Substitutions in a minibinder against Pseudonocardia YbaB

Target, the DNA-binding protein YbaB: MDPRPSRHLTGLPSAPSSSAPTDTSDVRAWLADYRGRMEELRDRAERAQAQLEGLTATASSRDGAVTVTVNGSGALLELRFGSRAEEMPRARLADLVLTLSREAAADASRQVREVVEPVTAAGRAAR

Starting binder, 84 residues: EEEEDEEERSRRRRRKILKIAQKALKGLDRRHDDLIREIEELAAGEFDEDNYEEILRLIGILEKIKEDFEVLIKLVLLAQARIS

The site runs from a target loop at P21 to D23 along a helix bearing V27, W30, L31, Y34, M38, L41 and L52, and includes a second helical stretch around V116. The binder meets it with two helices. Nothing here has been assayed, and all structures and binding effects are model predictions. Each candidate is built on and compared with the template, the best design so far.

The first candidate tries Y to I at position 52 and L to Y at position 78, both in the binder's second helix; binding rises, per model. Binder Y52 had hydrogen-bonded to the backbone of target P21 and touched T22 and D23, whereas I52 makes no steady contact here. Binder L78 only grazed the target, but Y78 lies against target V112, R113 and V116 and hydrogen-bonds to E117. A ring with a polar tip seems suited to that mixed surface, though neither substitution is tested alone. Both enter the template.

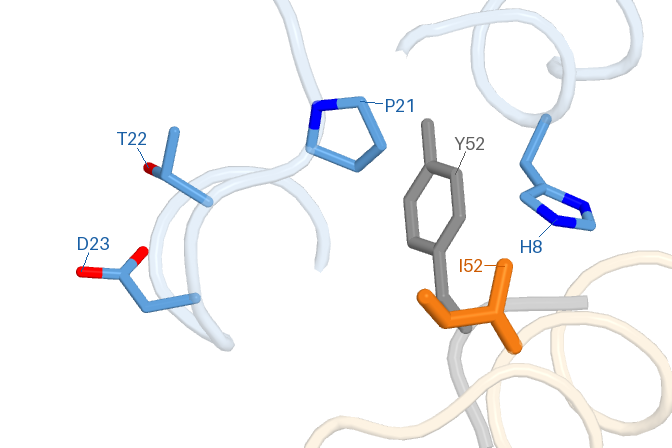
Y to I at position 52 near target P21, T22 and D23, with the old side chain gray, the new one orange and target residues blue. Each close-up shows one of several predicted models, with close polar atoms joined by dashes; some don't hold up in repeat predictions, and the text doesn't count them.

With F to S at position 69, in the second helix, the binder is predicted to bind the target about the same. The small serine loses the ring's contact with target M38, which suggests that contact is dispensable. The template keeps F69.

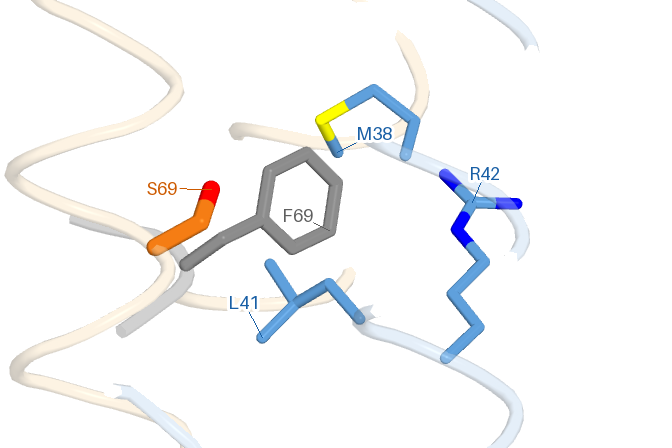
F to S at position 69, with target M38, L41 and R42.

If the binder is given D to N at position 29 and E to R at position 49, it is expected to bind no differently. Neutral N29, in the first helix, loses the salt bridge to target R42. Position 49, in the second, has no steady target contact with either charge. Neither is kept.

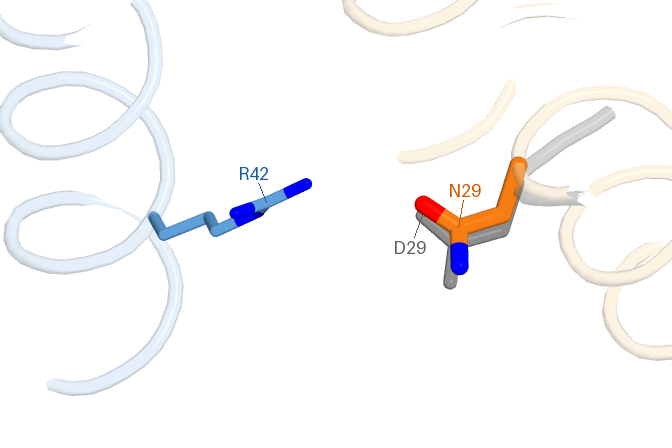
D to N at position 29, with target R42.

Next come D to M at position 29 and F to A at position 47; predicted binding holds steady. The bridge to target R42 goes again. In the loop between the binder's helices, F47 had rested on target T22 and D23, while alanine only brushes T24. Both losses appear tolerable, and the template stands.

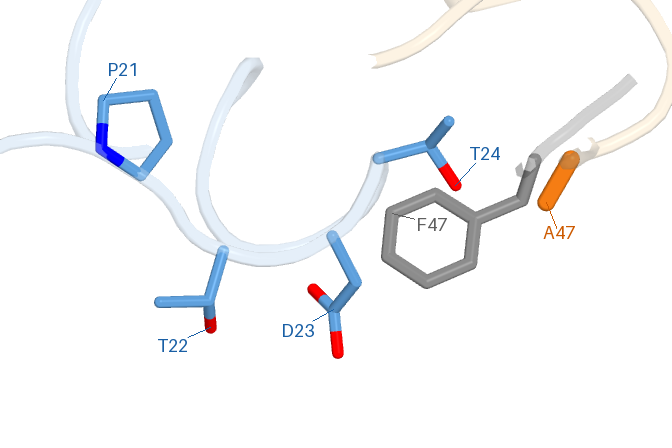
F to A at position 47, with target P21, T22, D23 and T24.

With L to N at position 62 and E to M at position 63, in the second helix, the binder is predicted to bind worse. N62 hydrogen-bonds to target Y34 but gives up leucine's nonpolar contact with W30 and Y34. M63 still touches target W30 but cannot keep the salt bridge to R37. Either loss could be responsible, and both substitutions are dropped.

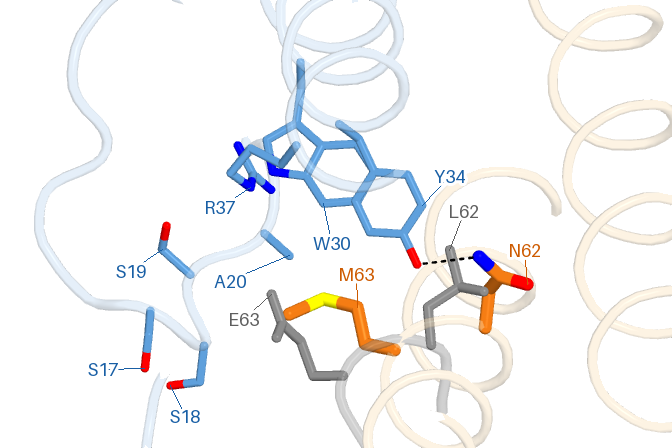
L to N at position 62 and E to M at position 63, with target W30, Y34 and R37.

Given I to F at position 59, also in the second helix, the binder is expected to bind better. Isoleucine touched target W30, and the larger phenylalanine reaches V27 as well. Fuller coverage of this hydrophobic patch may contribute to the gain. F59 joins the template.

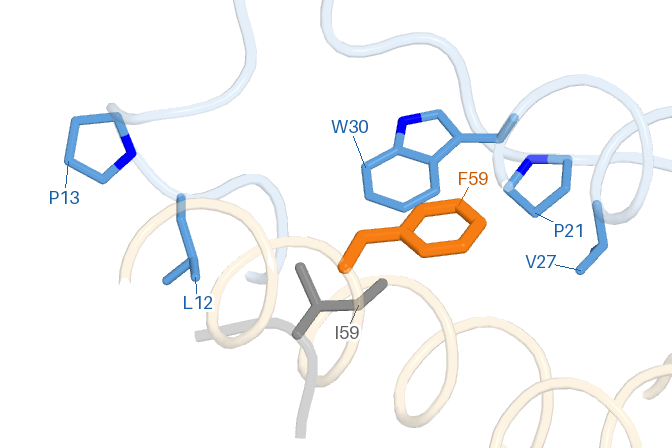
I to F at position 59, with target P21, V27 and W30.

Another candidate tries F to L at position 47 and I to E at position 52; binding holds steady, per model. In this template, binder F47 spans target P21 through T24 and V27, and I52 touches P21. Leucine retains only target D23, while glutamate still meets P21. The ring's broad footprint seems to count for little, and neither is adopted.

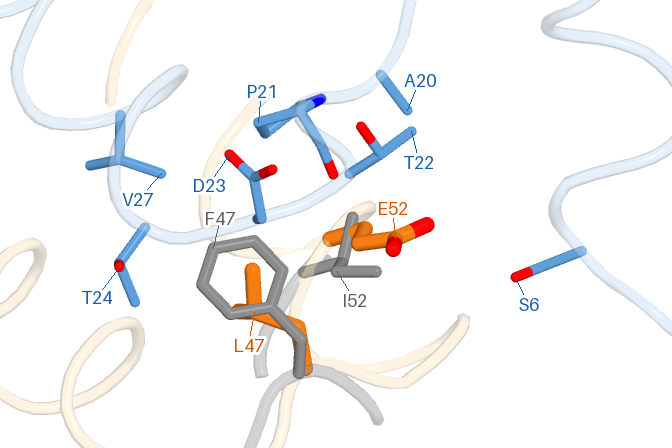
F to L at position 47 and I to E at position 52, with target P21 through T24 and V27.

With F to M at position 47 and F to Q at position 59, the binder is predicted to bind about the same. M47 touches only target D23. Q59 stays on target W30 but loses V27, so reaching V27 cannot be the whole explanation for the earlier gain at 59. The template is unchanged.

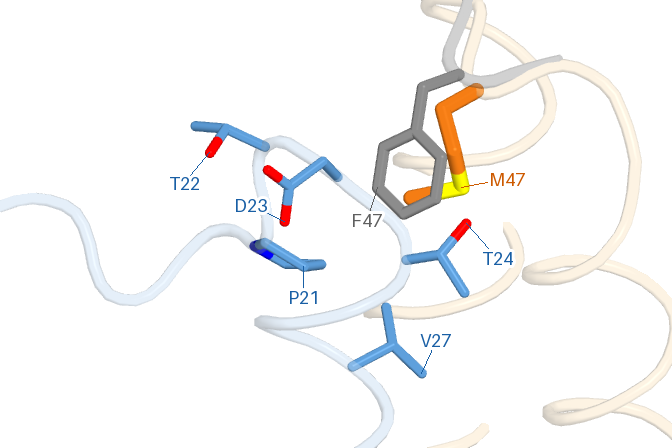
F to M at position 47, with target P21 through T24 and V27.

If the binder is given F to M at position 47 alone, it is expected to bind no differently. Its contact again shrinks to target D23, while binder F59 picks up target P21. This loop position appears permissive, and F47 stays.

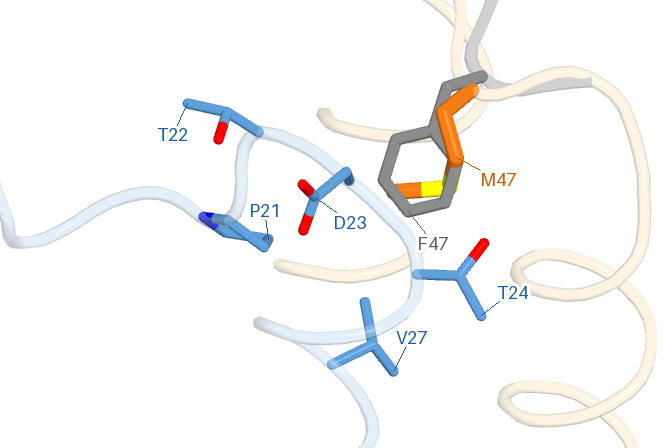
F to M at position 47, with target P21 through T24 and V27.

Next are K to L at position 66 and R to H at position 82, in the second helix; modelled binding stays level. Leucine keeps lysine's contacts with target R37 and M38 and adds Y34. Histidine settles against target S73, which arginine only skimmed. The added contact brings no evident benefit, and neither is kept.

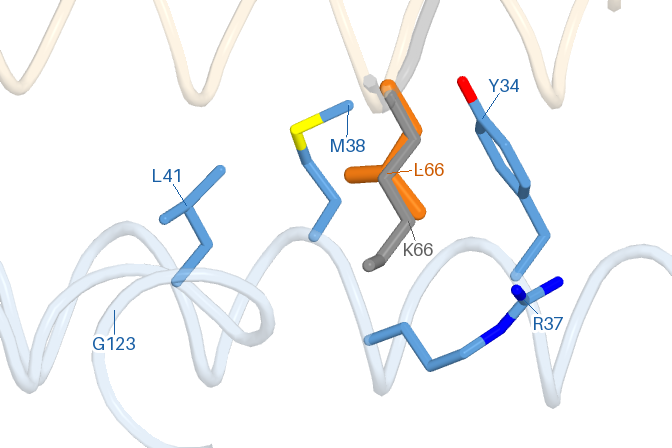
K to L at position 66, with target Y34, R37, M38 and L41.

With E to R at position 49 by itself, the binder's computed binding is much the same. Neither side chain engages the target steadily, which probably explains why reversing the charge matters so little. The template keeps E49.

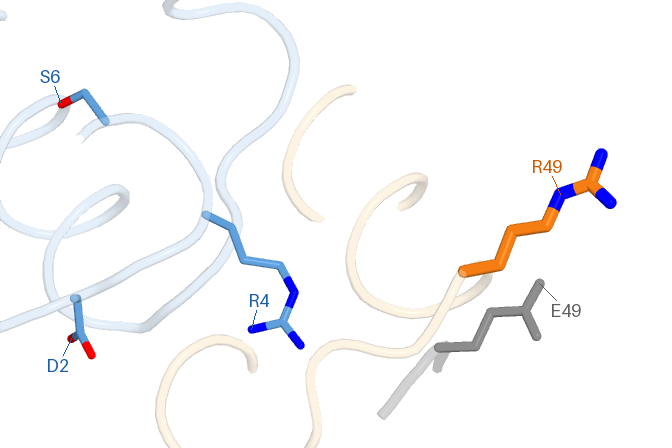
E to R at position 49, with target D2, R4 and S6.

Given H to N at position 32 and K to H at position 66, the binder is expected to bind better. In the first helix, N32 touches and hydrogen-bonds to target Y34 just as histidine did. H66 keeps target M38 and trades R37 for Y34. Removing a positive charge near an arginine might help, but leucine also did that, and reached Y34, without a gain. The contacts do not settle the cause, and both substitutions enter the template.

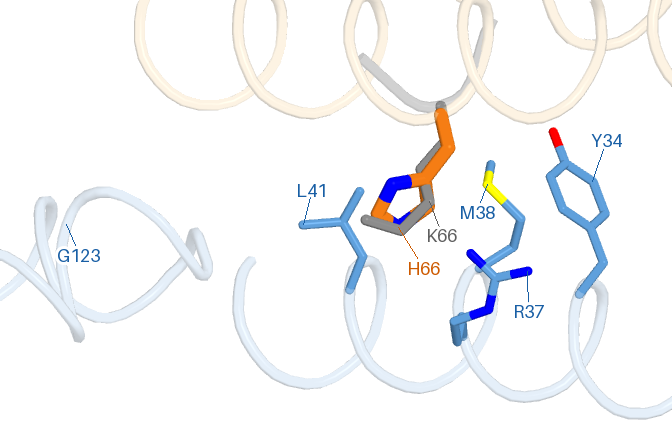
K to H at position 66, with target Y34, R37, M38 and L41.

The next candidate tries K to A at position 74 and R to A at position 82; binding holds steady, per model. A74, in the second helix, loses lysine's salt bridge to target E117, its hydrogen bond to T120 and most of its packing. Position 82 skims target S73 either way. New salt bridges from binder E70 to target R44 and R124 may compensate. Neither is carried forward.

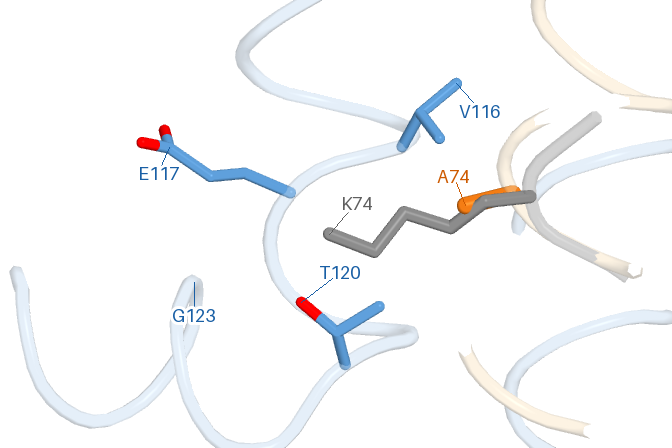
K to A at position 74, with target V116, E117, T120 and G123.

With N to D at position 32, the binder is predicted to bind about the same. Aspartate has nearly the shape of asparagine and preserves both the contact and the hydrogen bond with target Y34, so the charge seems unimportant. N32 remains.

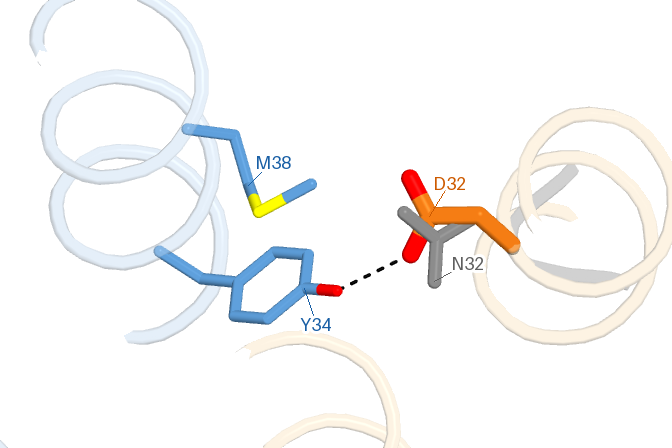
N to D at position 32, with target Y34 and M38.

If the binder is given I to R at position 55 and Q to N at position 80, both in the second helix, it is expected to bind worse. R55 still touches target V27 and adds a hydrogen bond to the backbone of P21, while binder F47 loses target P21, T24 and V27. Position 80 only grazes target Q49 before and after. A long, charged side chain may suit this nonpolar spot poorly, though it is not tested alone. Both are discarded.

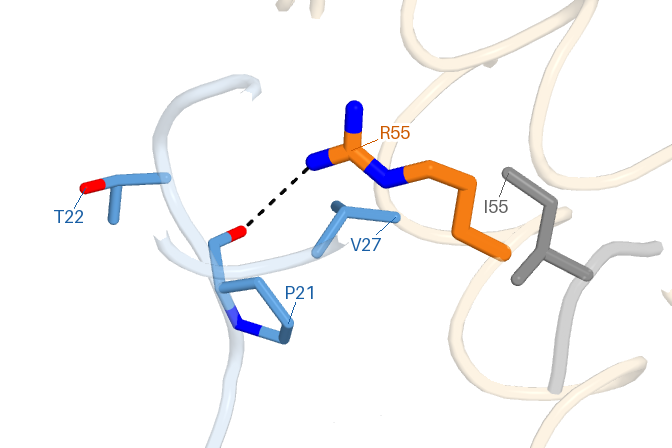
I to R at position 55, with target P21, T22 and V27.

Then come F to M at position 69 and L to W at position 77, in the second helix; binding drops sharply, per model. M69 retains target M38. Binder L77 nestled among target A48, Q49, L52, V116 and V119, whereas tryptophan gains A45 and loses Q49 and V119. Binder E70 and Y78 also lose hydrogen bonds to the target. Since position 69 tolerated serine, crowding by tryptophan is the likelier cause, though unproven. The template stands.

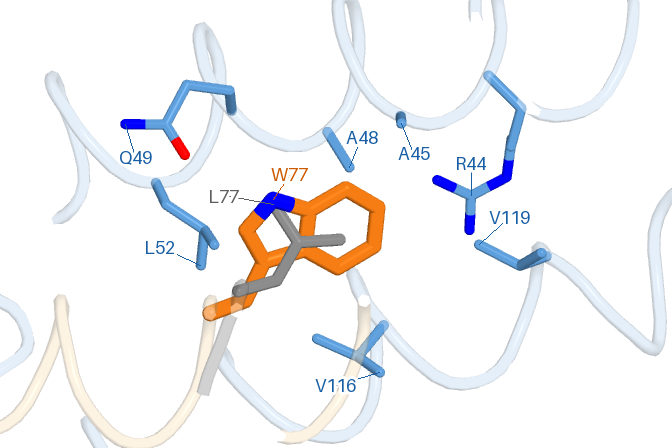
L to W at position 77, with target A45, A48, Q49, L52, V116 and V119.

With F to M at position 47 and S to Q at position 84, the binder is predicted to bind much as before. M47 again holds only target D23. At the binder's C terminus, glutamine exchanges a backbone hydrogen bond to target N71 for glancing contacts around L52 to L55, N71 and S73. Neither is kept.

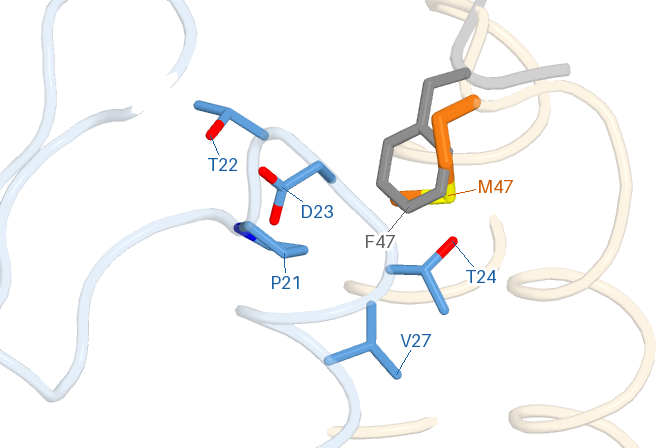
F to M at position 47, with target P21 through T24 and V27.

The best design overall carries N32, I52, F59, H66 and Y78. It is predicted to bind far better than the start, with a confidently modelled interface.

Final binder: EEEEDEEERSRRRRRKILKIAQKALKGLDRRNDDLIREIEELAAGEFDEDNIEEILRLFGILEKIHEDFEVLIKLVLYAQARIS

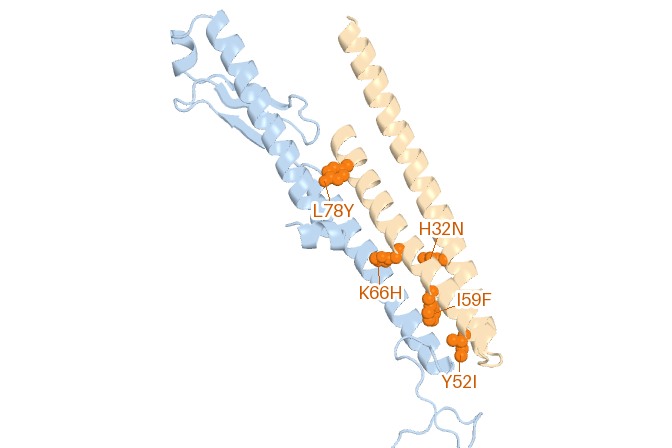
The final complex, with the target pale blue, the binder pale orange and side chains that differ from the start as orange spheres.

For this target, the predictions favor nonpolar coverage of V27, W30 and Y34 by binder I55, F59 and L62, with E63 pairing with target R37. Only F59 improves predicted binding in isolation, and glutamine there is tolerated alongside M47. At target Y34 they favor a compact hydrogen-bonding residue at binder position 32, together with histidine at 66. Farther along, they favor a leucine-sized side chain at 77 between the target's helices, and tyrosine at 78, introduced with I52, against target V112 to E117.

Binder positions 29, 47, 49, 69, 74 and 82 tolerate the replacements tried. The pairs to avoid, by prediction, are N62 with M63, R55 with N80, and above all W77 with M69.